Editing a minibinder against pyridoxamine 5'-phosphate oxidase

The target is pyridoxamine 5'-phosphate oxidase from Nitrososphaerota.

Target sequence: MKILDASEPEFGGPMTEEEVRDFLINSNKNIHISTLDEKGEPNIHPTWYYFDDRNEKIYIESGRESRKTQNLRRNNKIYFCIDDDRIPYKGVRGKGTVRISDDVDYNLPTIEKIVVKYLGSVEHPMSHTIISKIRGGDAILLEITPKFYATWDHSKVKR

Starting binder sequence: MSPDARDQVRVLRELLQYLLEQPAPPVENEDAVDQITSFYGITREFYEEARRELIEANGISEEQFDQVAARAGERAAEFARFYQ

Co-folded model of the target and the binder:
Amino acid sequence: MKILDASEPEFGGPMTEEEVRDFLINSNKNIHISTLDEKGEPNIHPTWYYFDDRNEKIYIESGRESRKTQNLRRNNKIYFCIDDDRIPYKGVRGKGTVRISDDVDYNLPTIEKIVVKYLGSVEHPMSHTIISKIRGGDAILLEITPKFYATWDHSKVKR
Amino acid sequence: MSPDARDQVRVLRELLQYLLEQPAPPVENEDAVDQITSFYGITREFYEEARRELIEANGISEEQFDQVAARAGERAAEFARFYQ
């Protein structure tokens, strides 16, 4: 993974690769993703994500006919931001490209990881609802291949 | 009802049952039925079927159901944002 410094000099420093990996795995924050519409103008969507440590990709559920899915079919470029807004602040932002998967059998294991991460169990009623939308074809999976992470961590301020 | 609609009615009933079993303050939500039917992609008739079944199965009043439905509508609206 490629890591850049997005910190302000007086307020912290960049994350290491292991710190980025730990943040992506363990953070229950929303991912904010930006896509380009038909006029080339940005749109932004907060949603849930799963980071797969094995392939270093970020996975997002999306409605098959959602605005963000339509934008990504036209232009697969994406920008993302995941941050912890508790002091000391930390987070990552970056660019990537998206592959869209509508293969239900391929998608289900990753969707189950998302709902376990944010809802605690595949047996949660909203987990059943989300899984049902994948099985029914109303939702699909977005696979983000990140190009880099620009990072900040305010706990790294020099004293 | 199509297999997809039947499954959406089933998971709707699961959410309604879960919320009925959770203590909560009263909420006002005039948009609850529209939020639920839009999010789950079901007709008003399928919604009313789920309503009747939950009322009968739990022996509750229409007012008690309406409080649960108000909360279900808020959950539907919250999660709908992630799919737009």
């Amino acid at each position: 993974m490629k890591i850049l410094d997005a910190s302000e000099p007086e307020f912290g420093g960049p994350m290491t690769e292991e710190e980025v990996r730990d943040f992506l795995i363990n953070s229950n924050k929303n991912i904010h993703i930006s896509t380009l519409d038909e006029k080339g103008e940005p749109n932004i969507h907060p949603t849930w994500y799963y980071f797969d440590d094995r392939n270093e990709k970020i996975y997002i559920e999306s409605g098959r006919e959602s605005r963000k899915t339509q934008n990504l079919r036209r232009n697969n470029k994406i920008y993302f931001c995941i941050d912890d807004d508790r002091i000391p602040y930390k987070g990552v932002r970056g660019k990537g490209t998206v592959r869209i998967s509508d293969d239900v059998d391929y998608n289900l294991p990753t969707i189950e990881k998302i709902v376990v991460k944010y809802l605690g169990s595949v047996e949660h009623p909203m987990s059943h609802t989300i899984i049902s939308k994948i099985r029914g074809g109303d939702a699909i999976l977005l696979e983000i291949t990140p190009k880099f992470y620009a990072t900040w961590d305010h706990s790294k301020v020099k004293r | 009802m199509s297999p997809d609609a039947r499954d959406q009615v089933r998971v709707l009933r699961e959410l309604l049952q879960y919320l009925l079993e959770q203590p909560a303050p009263p909420v006002e939500n005039e948009d609850a039925v529209d939020q639920i039917t839009s999010f789950y992609g079901i007709t008003r008739e399928f919604y009313e079927e789920a309503r009747r079944e939950l009322i009968e199965a739990n022996g509750i009043s229409e007012e008690q159901f309406d409080q649960v439905a108000a909360r279900a509508g808020e959950r539907a609206a919250e999660f709908a944002r992630f799919y737009q």

Every structure and outcome here is a computational prediction, and nothing is measured.

Q: The first round changes binder phenylalanine 79 to glutamine. This helix 4 ring rests against the target's Trp48, Met126 and Ile130. Can a polar side chain stand in?

A: The edit is predicted to be very harmful, and the starting design stays. No reliable binding position emerges, probably because an amide is a poor match for such an oily patch.

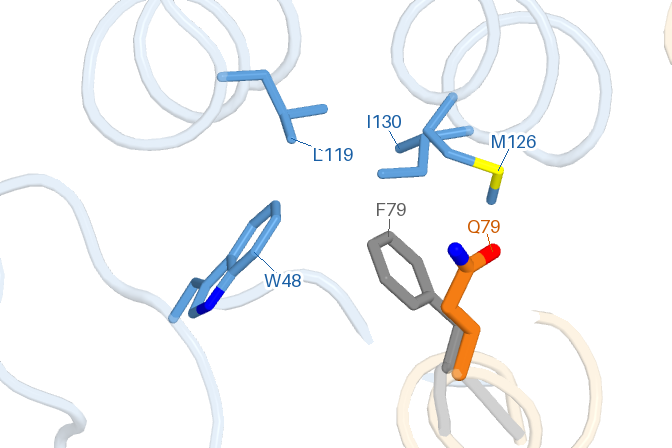
Phenylalanine 79 (gray) to glutamine (orange), overlaid on the earlier pose, with target Trp48, Leu119, Met126 and Ile130 in blue. Each close-up shows one of several predicted models, with close polar atoms joined by dashes; the discussion ignores those that don't recur across predictions.

Q: What about phenylalanine 39 to glutamine, in binder helix 2? The ring contacts target Met126, Thr129 and Lys133, and its backbone hydrogen bonds to Lys133.

A: This is also predicted to be very harmful and is dropped. The binder's placement becomes uncertain. Glutamine has the same backbone, so the likely loss is the ring's nonpolar fit.

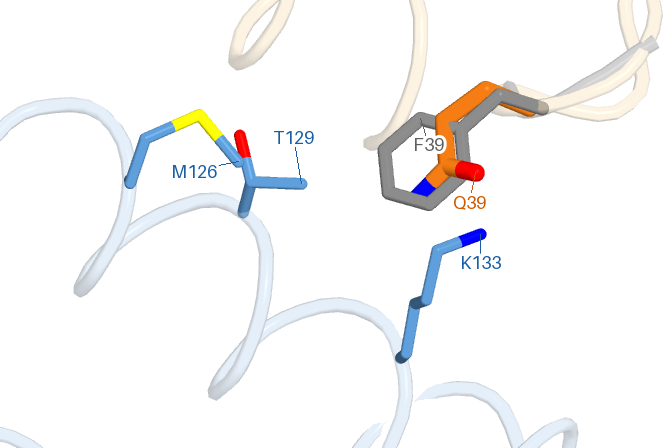
Phenylalanine 39 to glutamine, overlaid on the earlier pose, with target Met126, Thr129 and Lys133.

Q: Binder Phe82, in helix 4, lies against target Pro46, Thr47 and Trp48, with a backbone hydrogen bond to Lys68. How does phenylalanine 82 to histidine fare?

A: It is predicted to be very harmful, so Phe82 stays. The complex cannot be modelled with confidence, suggesting that a smaller, more polar ring does not satisfy this surface.

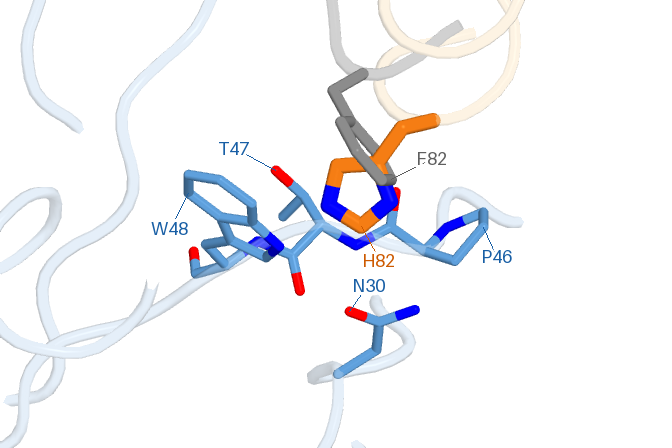
Phenylalanine 82 to histidine, overlaid on the earlier pose, with target Asn30, Pro46, Thr47 and Trp48.

Q: In helix 1, binder Glu14 hydrogen bonds to target His128. What happens on changing glutamate 14 to aspartate?

A: The edit is predicted to be harmful and is set aside. No dependable pose results. Aspartate keeps the charge but is one carbon shorter, so it may fall short of the histidine.

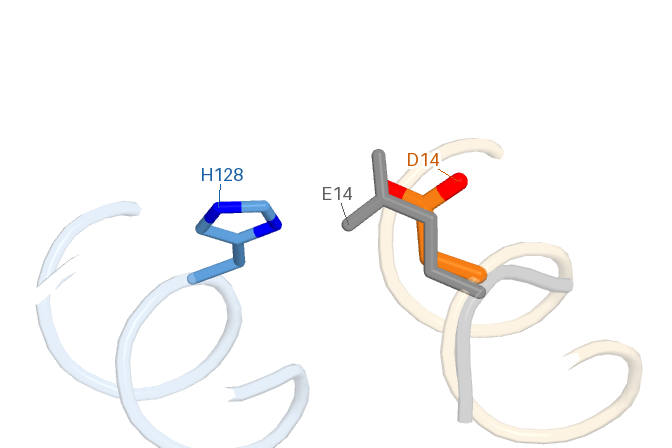
Glutamate 14 to aspartate, with target His128.

Q: Binder Val11, also in helix 1, sits against target His128, Thr129 and Ser132. What does valine 11 to leucine do?

A: It is predicted to be helpful, and Leu11 is carried forward. Leucine touches His128 and Thr129 but no longer Ser132. Elsewhere, binder Tyr83 gains contact with target Ala139, binder Gln84 moves its backbone hydrogen bond from target Arg67 to Lys68, and binder Asp7 loses its hydrogen bond to target Ser132. The longer side chain may fill the space between the helices better while subtly reseating the binder.

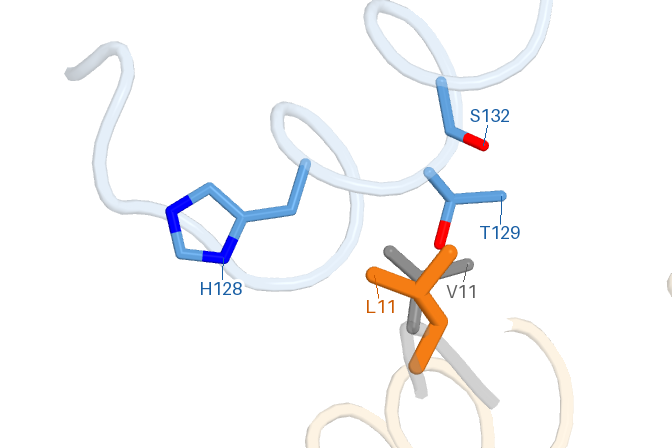
Valine 11 to leucine, with target His128, Thr129 and Ser132.

Q: Further along helix 1, binder Tyr18 leans on target His124 and Pro125. How does tyrosine 18 to arginine compare with the best design so far?

A: The swap is predicted to be very harmful, and tyrosine remains. The variant has no convincing docked position. Aromatic rings stack well on proline, which a flexible, charged chain probably cannot reproduce here.

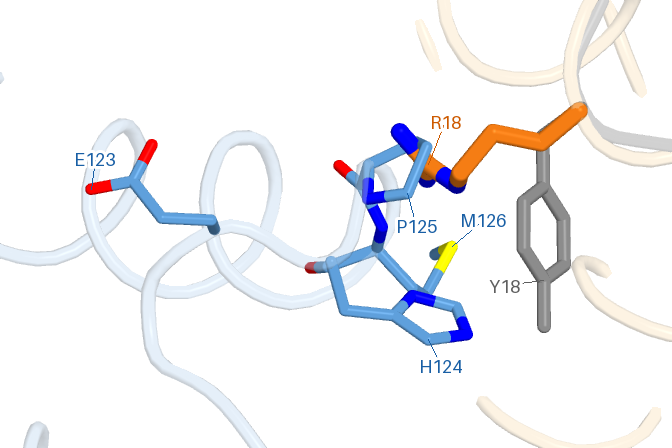
Tyrosine 18 to arginine, overlaid on the earlier pose, with target Glu123, His124, Pro125 and Met126.

Q: Binder Gln64, in helix 4, makes no lasting contact with the target. Does changing glutamine 64 to glutamate matter?

A: Yes, it is predicted to be helpful, and Glu64 joins the best design so far. It makes no lasting contact either, so the contacts do not explain the gain.

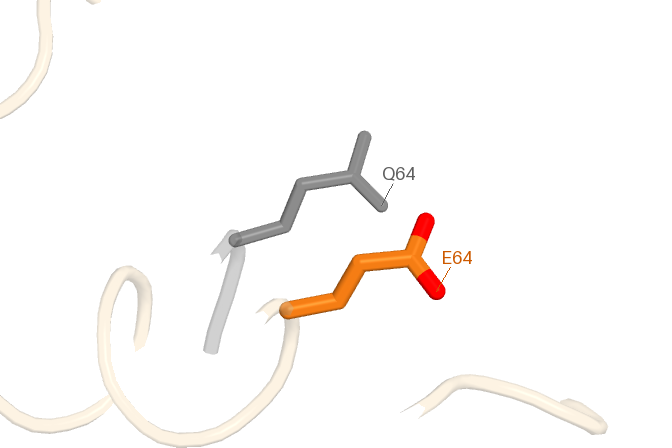
Glutamine 64 to glutamate, with no target residue near enough to draw.

Q: This round changes binder phenylalanine 39 to tryptophan. What does a larger ring do where Phe39 meets target Met126, Thr129 and Lys133?

A: It is predicted to be very harmful and is not kept. Yet tryptophan retains those partners and the backbone hydrogen bond, and binder Phe82 picks up target Pro46, so the contacts offer no explanation. Taken with the glutamine result, this suggests a site sensitive to both size and polarity.

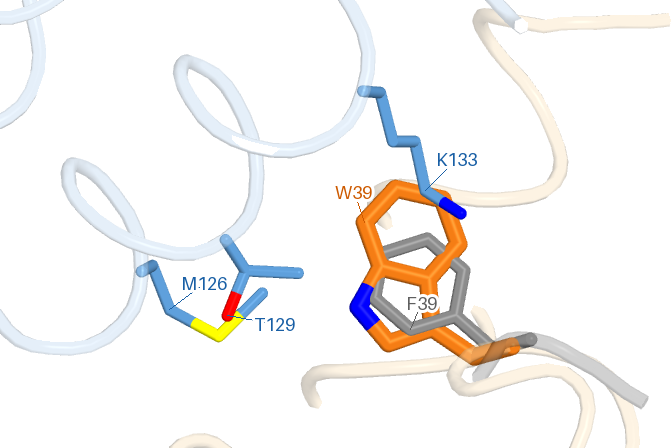
Phenylalanine 39 to tryptophan, with target Met126, Thr129 and Lys133.

Q: In the best design so far, binder Asp4 in helix 1 has no consistent target partner. What follows from reversing its charge, aspartate 4 to arginine?

A: The reversal is predicted to be helpful and is kept. Arg4 forms a salt bridge with target Asp138. The gain likely comes from offering that acidic loop residue a long, positive partner in place of a like charge.

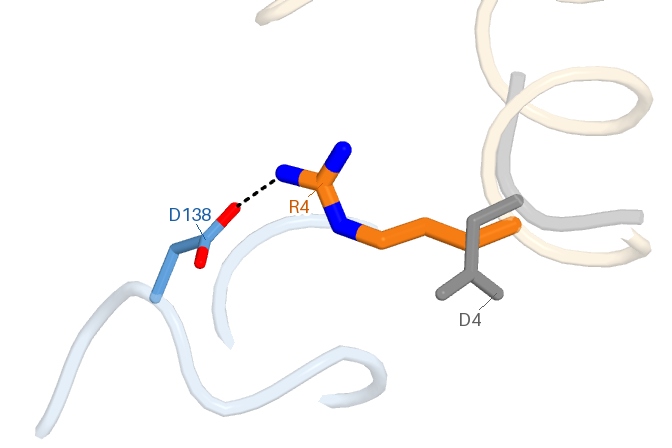
Aspartate 4 to arginine, with target Asp138.

Q: Binder Leu15, in helix 1, touches target Met126. What about leucine 15 to phenylalanine?

A: This is predicted to be harmless but no real improvement, so Leu15 stays. The ring reaches target Pro125 as well as Met126. Either hydrophobic side chain seems adequate.

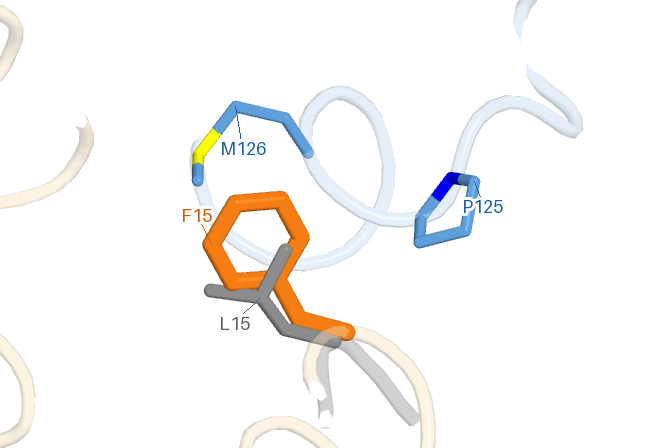
Leucine 15 to phenylalanine, with target Pro125 and Met126.

Q: Binder Tyr18 now rests on target Pro125. What is the effect of tyrosine 18 to aspartate?

A: The edit is predicted to be very harmful and is discarded. The binding position is again unresolved. Since both charges fare badly here, the missing ring is the likeliest common cause.

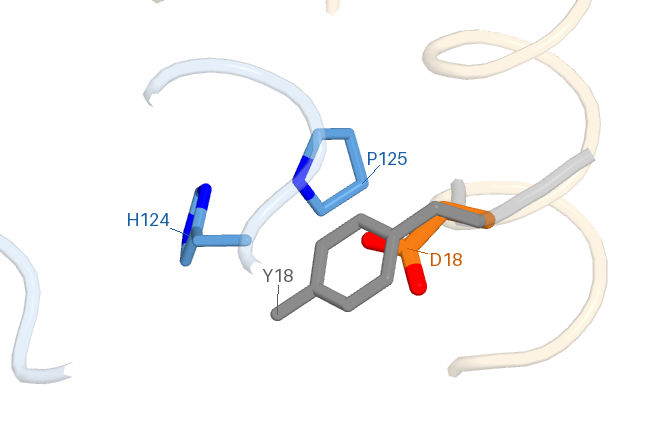
Tyrosine 18 to aspartate, with target His124 and Pro125.

Q: Binder Arg75, in helix 4, only grazes target His124. How does arginine 75 to isoleucine turn out?

A: Predicted to be helpful, it becomes part of the best design so far. Ile75 settles against target Met126, which binder Leu15, Phe39 and Phe79 already touch. It probably extends the hydrophobic cover around that methionine.

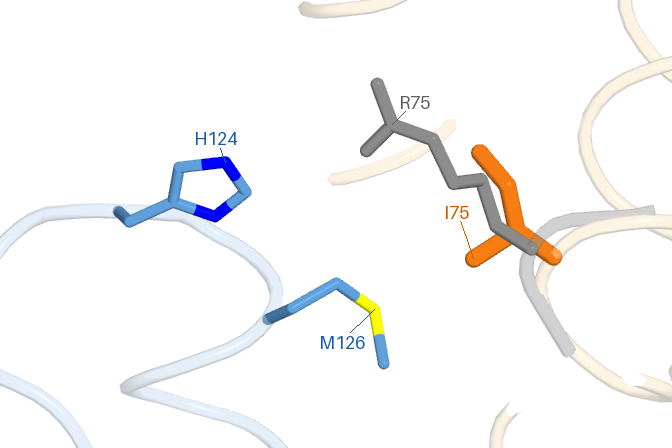
Arginine 75 to isoleucine, with target His124 and Met126.

Q: Binder Asp7, in helix 1, now just brushes target Ser132. What does aspartate 7 to leucine bring?

A: The edit is predicted to be harmless, with no clear gain, and Asp7 is retained. Leucine's contact is equally faint, and binder Gln8 loses its hydrogen bond to Ser132. There may be little here for a nonpolar side chain to bury.

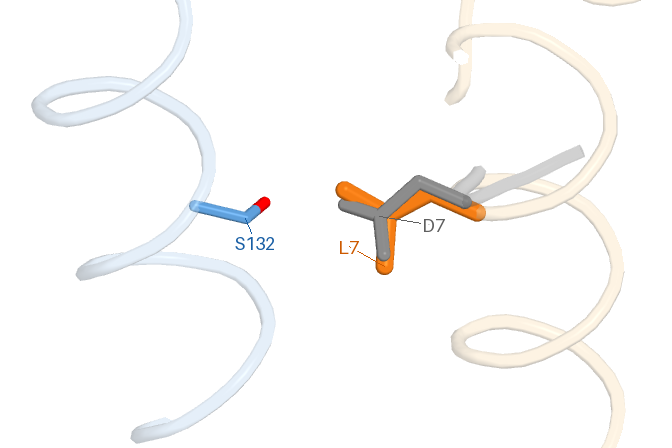
Aspartate 7 to leucine, with target Ser132.

Q: In the binder's terminal loop, Gln84 lightly touches target Ser66, Arg67 and Lys68. What about glutamine 84 to aspartate?

A: This comes out about level, predicted to be harmless, and is not adopted. Asp84 forms a backbone-to-backbone hydrogen bond with Arg67. That bond does not use the new charge, which may be why little changes.

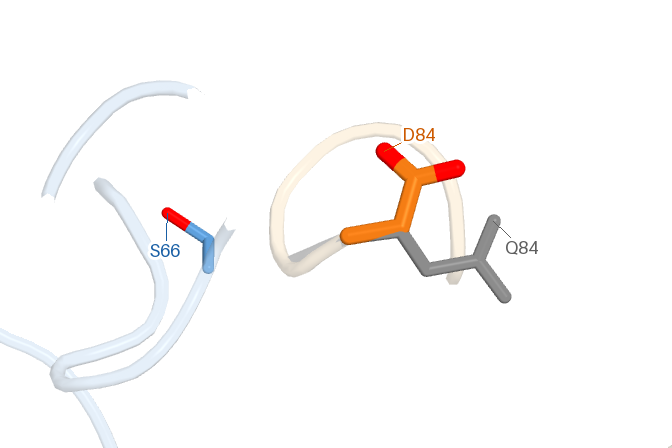
Glutamine 84 to aspartate, with target Ser66.

Q: Binder Arg81, in helix 4, skims target Pro46 and Lys68. Does arginine 81 to glutamine make a difference?

A: Hardly any: it is predicted to be harmless, and Arg81 stays. Glutamine keeps only a glancing contact with Lys68, suggesting that neither side chain contributes much.

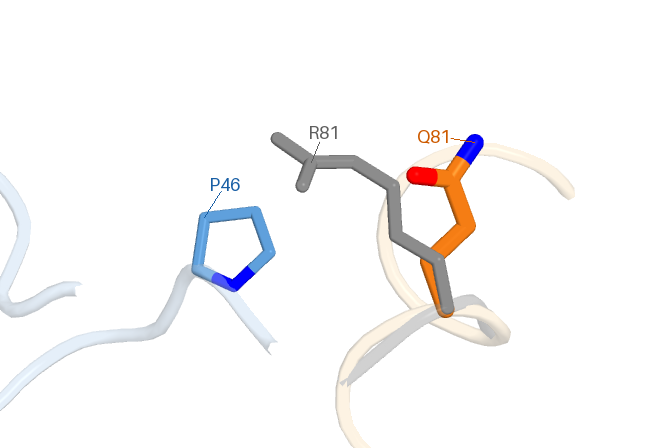
Arginine 81 to glutamine, with target Pro46.

The best design overall combines valine 11 to leucine, glutamine 64 to glutamate, aspartate 4 to arginine and arginine 75 to isoleucine. It is predicted to be far better than the start, with a confidently modelled interface.

Final binder sequence: MSPRARDQVRLLRELLQYLLEQPAPPVENEDAVDQITSFYGITREFYEEARRELIEANGISEEEFDQVAARAGEIAAEFARFYQ

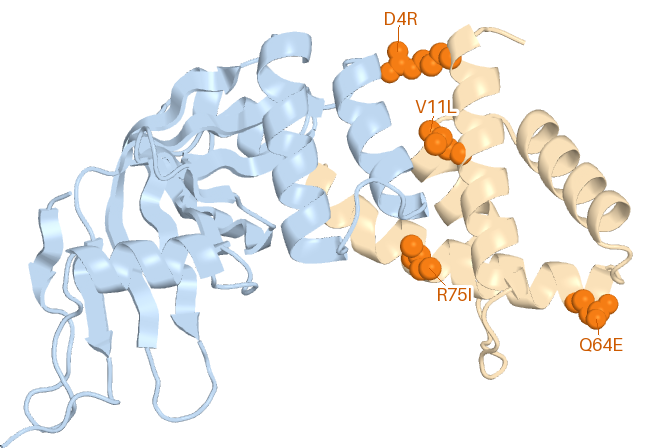
The final complex, with the target pale blue, the binder pale orange and the side chains that differ from the start as orange spheres.

For this target, the predictions favor a binder built around aromatic side chains: Phe79 against target Trp48, Met126 and Ile130, Phe39 against Met126, Thr129 and Lys133, Phe82 against Thr47 and Trp48, and Tyr18 against Pro125. Around these they favor nonpolar support, with binder Leu11 on target His128 and Thr129, and both Ile75 and a leucine or phenylalanine at binder position 15 on target Met126.

Among polar residues, they favor long side chains with a partner in reach: binder Arg4 for target Asp138, and binder Glu14 for target His128. Binder Gln8 and Tyr83 hydrogen bond to target Ser132 and Glu61 respectively, though neither is tested by an edit. Glutamate is preferred at binder position 64 for unclear reasons, while positions 7, 81 and 84 tolerate the edits tried. The predictions argue against shortening Glu14, enlarging Phe39 to tryptophan, or trading the rings at binder positions 18, 39, 79 and 82 for more polar or charged side chains.